Student: The target is a putative PIN-family toxin from a Meiothermus toxin-antitoxin system, possibly just one domain of it: MRIVLDTNVFVSSLLSKPGSTTRRIRKAWEKGAFEVCTSEYQIEEIRRILNEKFRVLTTTSERAELIAEIRKACILIEPKQKRGLSKDEDDNPLLDLAVEAGAQYMVSGDEHVVSVKHKRLKILTPAQFLEQIKQSL

The starting binder is a nanobody: EVQLVESGGGLVQTGDSLRLSCAASGSIDVGNPTAWFRQAPGKQRELVARVNSDGKIYYADFAKVRFTISRDTAKQTVYLQMSSLRPEDTAVYYCAVLQDLTMYWGQGTQVTVSS

The two are predicted to dock like this:
Amino acid sequence: MRIVLDTNVFVSSLLSKPGSTTRRIRKAWEKGAFEVCTSEYQIEEIRRILNEKFRVLTTTSERAELIAEIRKACILIEPKQKRGLSKDEDDNPLLDLAVEAGAQYMVSGDEHVVSVKHKRLKILTPAQFLEQIKQSL
Amino acid sequence: EVQLVESGGGLVQTGDSLRLSCAASGSIDVGNPTAWFRQAPGKQRELVARVNSDGKIYYADFAKVRFTISRDTAKQTVYLQMSSLRPEDTAVYYCAVLQDLTMYWGQGTQVTVSS
């Protein structure tokens, strides 16, 4: 099963306390419950967020190690088509990634993203996704 | 009303020790990344120590030998034990917690070290 994590969900899963919703998603990922797809666009977005918002809580070495781990652990997909699935253009690179990767789920805390409809891609909140995979754990 | 409240600051002499406390209330959980910062007059706020969500600790160079960060998640409290205090440690000390990608800050506690 392939999924895409919204960038904020991704970053939260790396930083949040044990037992949080996003940390539980990361724990399921580490146990092999699903595969996470990413793109160079998303990796650069993650790097930017770590450098701009979380510099005071991370070292340059820690940020570089996190990016290297993401590249190693994820399936790298480079979307070739712009599909315009959302009116918010900032959402479209991740939606295009999810469709191109053949992802079954995209996980987002953003209500605008969750409202996007697609026949093969289900877009869930982190809590809904954990509930969806409860039987596979 | 989410709050971080620092305490334990005061006026002390060179060589003294102080223990700072930071009590979290409301929905803040100190199991998330937690840190102490300080700001001396006319200077930028600087990291003193932090502990990440997995318990890994980092100290600034000036703090490595003399200061110890710890936390008690049952009491929702973070501590900074400071020893061998020097006049250059004079600053307002702040605790901070990173939760849900938001940095929460306390109002600070003054530490003044006289020569």

Where do they meet?

Tutor: Numbering each chain sequentially, without an antibody scheme, the site includes the target's helical Leu15, Arg23, Phe54, Val56, Leu57 and Glu62, and its loop residues Ser16, Lys17 and Thr59. All structures and binding effects here are predictions from assessing modelled interfaces, not measurements. Each step edits the incumbent, the best binder so far.

Student: Does Ser53 to Arg, in CDR2, sacrifice binding strength?

Tutor: Yes, predicted strength falls sharply. Ser53 hydrogen-bonds to the target's Arg23 and the backbone of Leu15 and Ser16; with arginine, no reliable pose emerges. A long, positive side chain probably fits poorly beside Arg23.

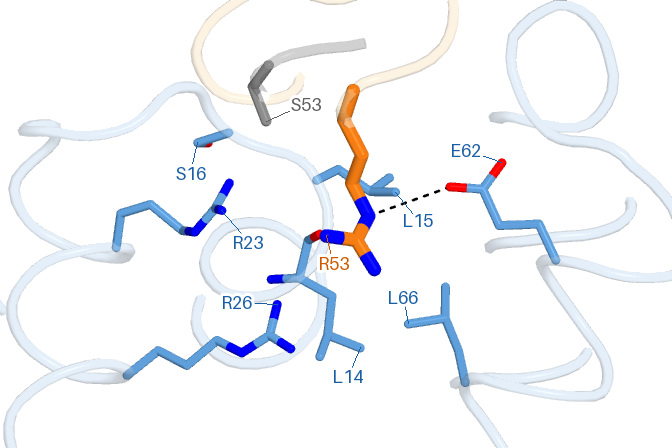
Ser53 to Arg near the target's Leu15, Ser16 and Arg23, with the old side chain gray, the new orange and target residues blue. Only one of the repeated predictions is pictured each time, with dashes for its possible hydrogen bonds; the description keeps to bonds found in a majority of the models.

Student: I only have budget for variants that improve binding. Does Tyr58 to Pro with Leu101 to Ile qualify?

Tutor: It doesn't; predicted binding drops steeply. Tyr58, in CDR2, rests on the target's Thr59, and Leu101, in CDR3, on Asn8, Ser12 and Phe54. The variant docks uncertainly. Proline may distort the backbone, or isoleucine's branching may spoil the fit.

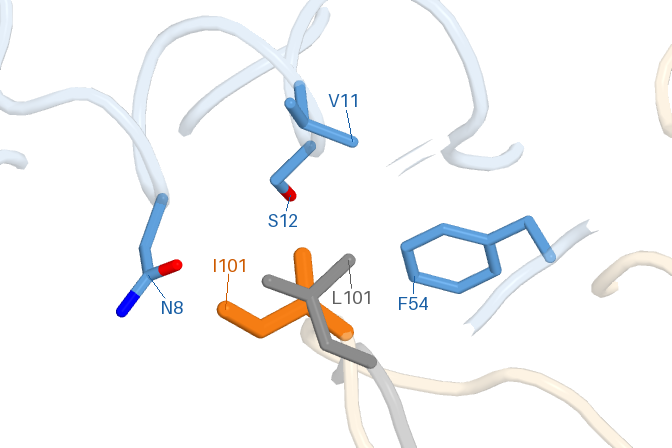
Leu101 to Ile beside the target's Asn8, Ser12 and Phe54.

Student: Is Asp29 to Met with Ser53 to Pro likely to strengthen binding?

Tutor: No, it probably weakens it greatly. Methionine cannot make the salt bridge from CDR1's Asp29 to the target's Lys17, and proline lacks Ser53's hydroxyl. Either could explain why no convincing complex forms.

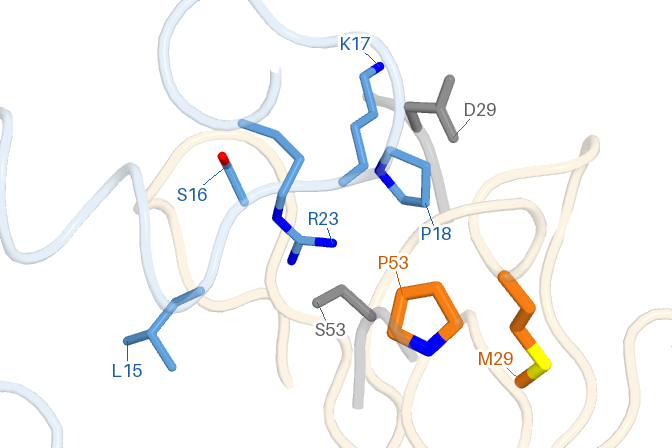
Ser53 to Pro and Asp29 to Met near the target's Leu15, Lys17 and Arg23.

Student: Does Ala35 to Val with Ser53 to Leu cost binding strength?

Tutor: Yes, heavily, in the prediction, and the pose becomes unclear. Ala35, in CDR1, only grazes the target's Leu57. Leucine cannot supply Ser53's side-chain hydrogen bonding, a plausible cause, though valine may contribute.

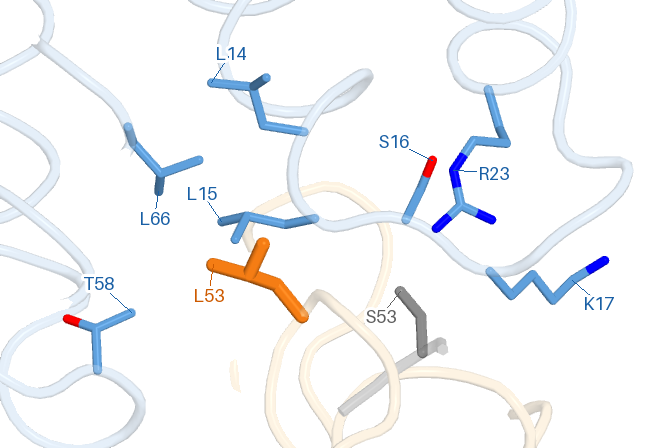
Ser53 to Leu, laid onto the earlier pose, near the target's Leu15, Ser16 and Arg23.

Student: Does Asp54 to Gly with Leu101 to Gln earn a place in my budget?

Tutor: It doesn't; expected binding is far lower, with no dependable pose. Glycine gives up the salt bridge from CDR2's Asp54 to the target's Arg23, while glutamine brings polarity where leucine meets Phe54. Their effects cannot be separated.

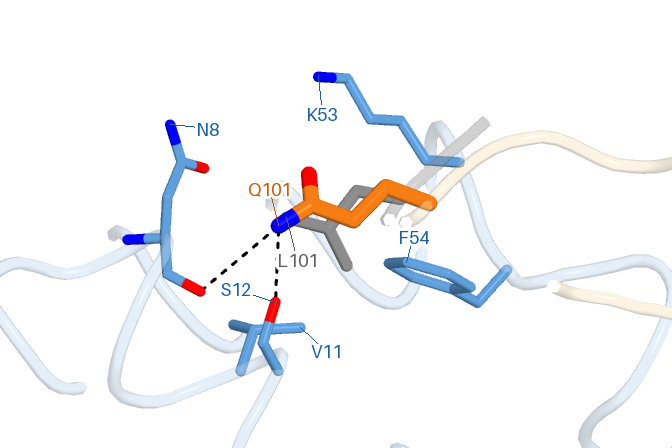
Leu101 to Gln beside the target's Asn8, Ser12 and Phe54.

Student: Is Asp100 to Leu, in CDR3, likely to tighten binding?

Tutor: No, it probably weakens it drastically. Asp100 has no persistent target contact, so contacts don't explain why the docking becomes uncertain. Perhaps it supports the loop's shape.

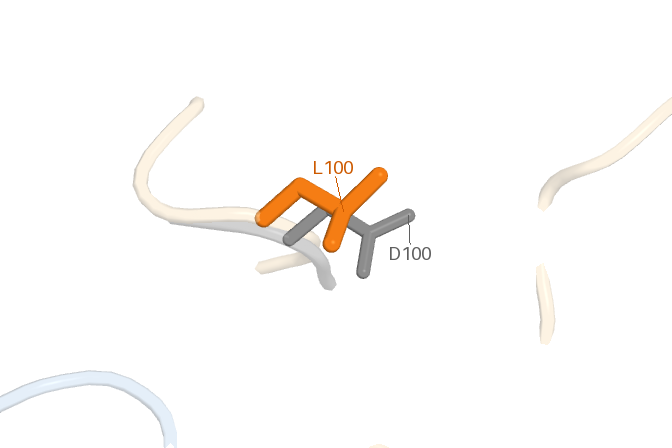
Asp100 to Leu, with no target residue close enough to draw.

Student: Does Gly31 to Gln with Asn52 to Thr sacrifice strength?

Tutor: No, predicted strength improves, and this becomes the incumbent. In CDR1, Gly31 only skims the target's Lys17 and Pro18, whereas glutamine has a side chain to lay against Lys17. In CDR2, Thr52 brushes Glu62, where asparagine has no lasting contact. The added packing may help, but neither edit can be credited alone.

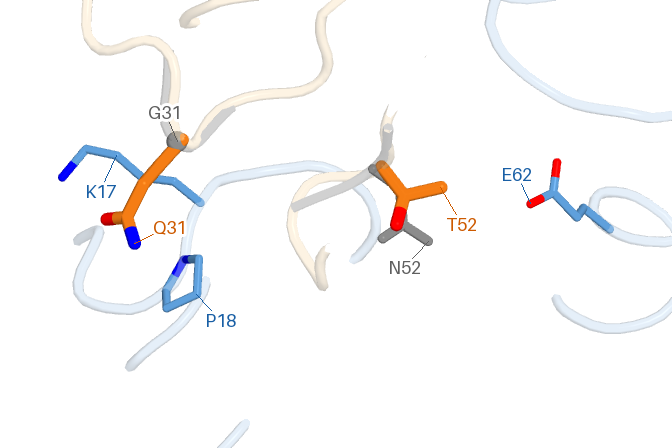
Gly31 to Gln and Asn52 to Thr near the target's Lys17, Pro18 and Glu62.

Student: Does Arg50 to Leu with Asp54 to Trp qualify for my budget?

Tutor: It doesn't; predicted binding goes down. In CDR2, Leu50 keeps arginine's packing on the target's Leu57 and Thr58, but loses its Glu62 salt bridge and hydrogen bond to Leu57's backbone. Trp54 lies against Arg23 and bonds to Leu14's backbone, replacing another salt bridge. Even with the binder's Met103 reaching Val56, the trade apparently doesn't pay.

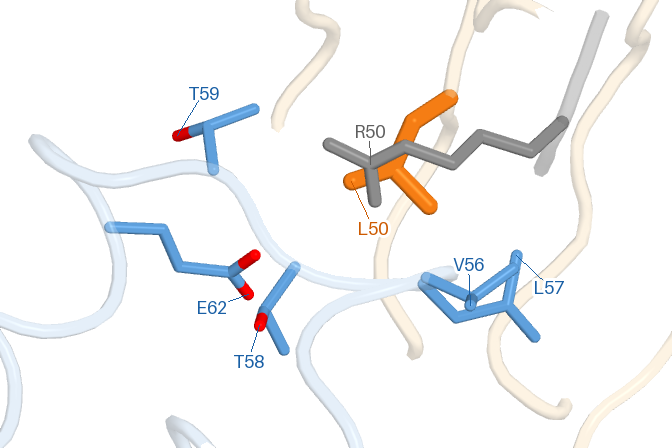
Arg50 to Leu near the target's Leu57, Thr58 and Glu62.

Student: Is Met103 to Leu, in CDR3, likely to strengthen binding?

Tutor: No, probably neutral. Both hydrophobic side chains sit against the target's Leu57, seemingly doing the same job. The incumbent keeps methionine.

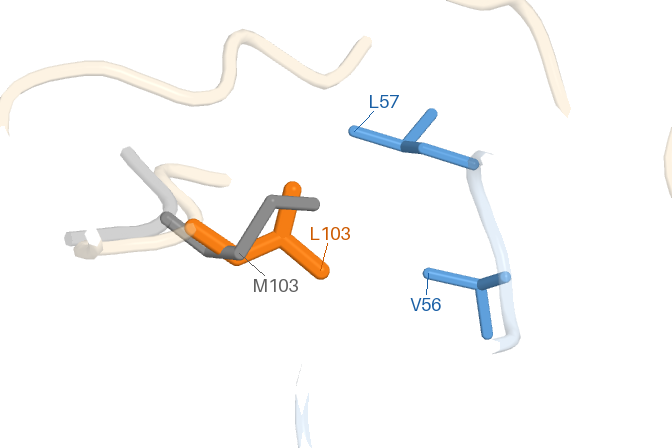
Met103 to Leu beside the target's Val56 and Leu57.

Student: Does Asn32 to Asp with Leu101 to Lys give up strength?

Tutor: Yes, the predicted loss is large, and no pose is trustworthy. Asn32, in CDR1, packs against the target's Lys17 and hydrogen-bonds to its backbone. Aspartate lacks that amide donor, and lysine puts charge near Phase54's nonpolar ring; either might be responsible.

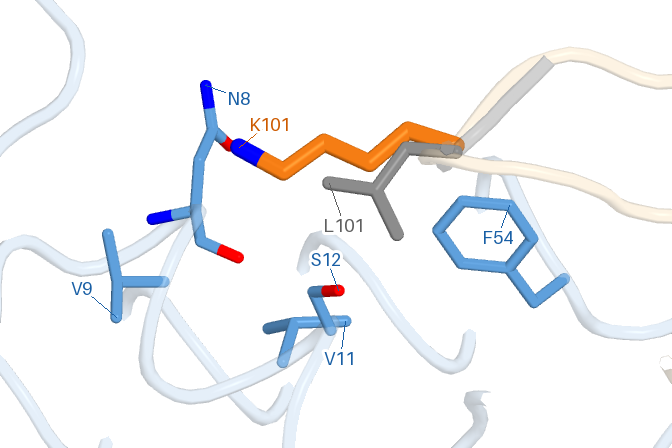
Leu101 to Lys, laid onto the earlier pose, near the target's Asn8, Val11 and Phe54.

Student: Does Ala35 to Pro make my budget?

Tutor: It qualifies; predicted binding goes up, giving a new incumbent. Proline's nonpolar ring presses on the target's Leu57, which alanine hardly reaches. The binder's Leu98 gains contact with Leu15, and Arg50 bonds to Val56's backbone while losing its Glu62 salt bridge. Closer hydrophobic packing seems to outweigh that loss.

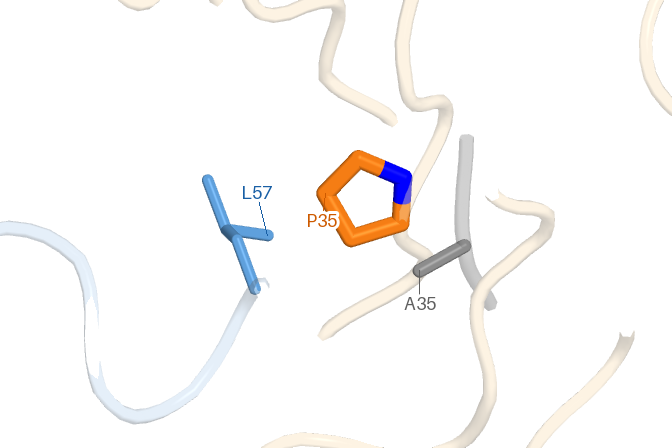
Ala35 to Pro beside the target's Leu57.

Student: Is Tyr58 to Met likely to strengthen binding?

Tutor: Yes, likely, and it is carried forward. Methionine abandons tyrosine's contact with the target's Thr59 and just brushes Val56, so the benefit may be indirect. The binder's Pro33 now reaches Leu57. Its Arg50 shifts packing from Thr58 to Val56, and a backbone hydrogen bond from Leu57 to Thr58, while its Phe37 leaves Val56.

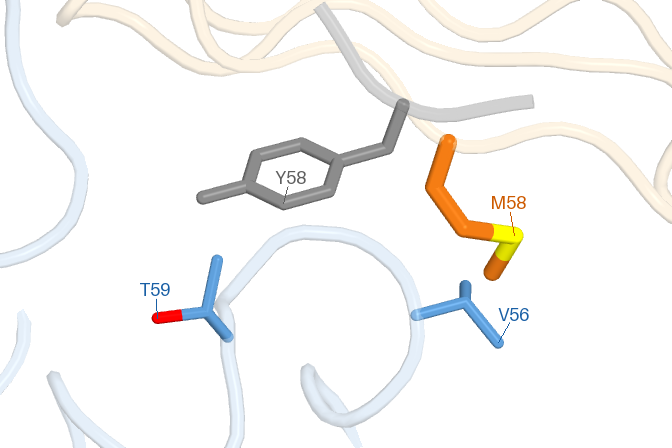
Tyr58 to Met near the target's Val56 and Thr59.

Student: Does Thr52 to Ile with Leu101 to Pro sacrifice strength?

Tutor: Yes, modelled strength falls severely, with no clear pose. Thr52 only skirts the target's Leu57, Thr58 and Glu62, while Leu101 now nestles against Asn8, Val11, Ser12 and Phe54. Proline probably cannot fill that space, though isoleucine may also interfere.

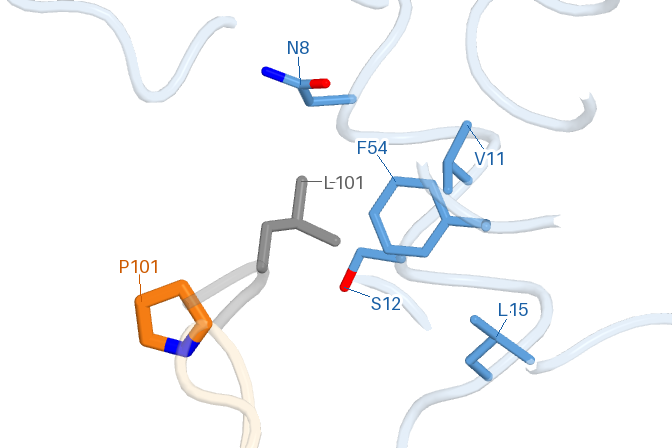
Leu101 to Pro near the target's Asn8, Val11, Ser12 and Phe54.

Student: Does Asn32 to Leu qualify for my budget?

Tutor: It doesn't; predicted binding plunges and the docking is unresolved. Leucine is similar in size but has no amide, suggesting that Asn32's hydrogen bond to the backbone of the target's Lys17 matters.

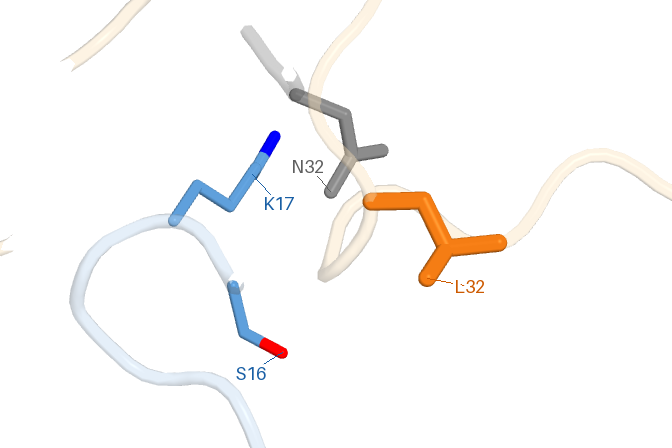
Asn32 to Leu beside the target's Ser16 and Lys17.

Student: Is Ser53 to Asp likely to strengthen binding?

Tutor: No, it probably weakens it greatly. Aspartate forms a salt bridge with the target's Arg23, but the binder's Asp54 loses its own, and serine's bonds to the Leu15 and Ser16 backbone vanish. Despite a backbone hydrogen bond with Glu62, Asp53 also sits near that like charge. Other contacts reshuffle, apparently without compensating.

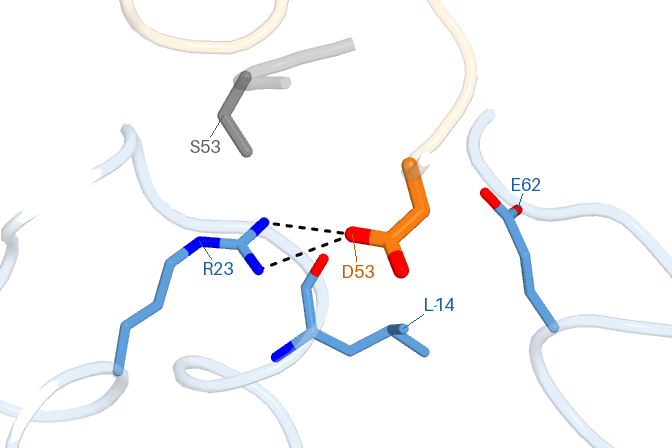
Ser53 to Asp, with the old binder laid onto the new pose, near the target's Leu14, Arg23 and Glu62.

Student: Which design comes out best?

Tutor: The one carrying Gly31 to Gln, Ala35 to Pro, Asn52 to Thr and Tyr58 to Met. It has a confidently modelled interface and is predicted to bind far better than the start: EVQLVESGGGLVQTGDSLRLSCAASGSIDVQNPTPWFRQAPGKQRELVARVTSDGKIMYADFAKVRFTISRDTAKQTVYLQMSSLRPEDTAVYYCAVLQDLTMYWGQGTQVTVSS

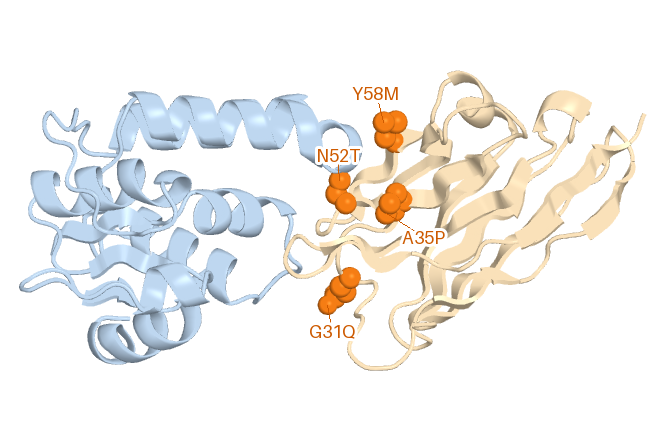
The final complex, target pale blue and binder pale orange, with side chains that differ from the start as orange spheres.

Student: So what does this target want?

Tutor: The predictions favor nonpolar side chains, the binder's Pro33, Pro35 and Leu98, over the target's Leu15, Phe54 and Leu57, with methionine over tyrosine at binder position 58. They favor keeping Leu101 against Val11 and Phase54, although its replacements all come with second edits.

On the polar side, they favor the binder's small Ser53 and its Asn32 amide for bonding to the target's backbone from Leu15 to Lys17. The best model also has Asp29 and Gln31 against the target's Lys17, Asp54 paired with Arg23, and Arg50 bonding to the Val56 and Thr58 backbone. They disfavor bulk or charge at binder position 53, leucine at 32 or 100, and exchanging Arg50 and Asp54 together for hydrophobic residues.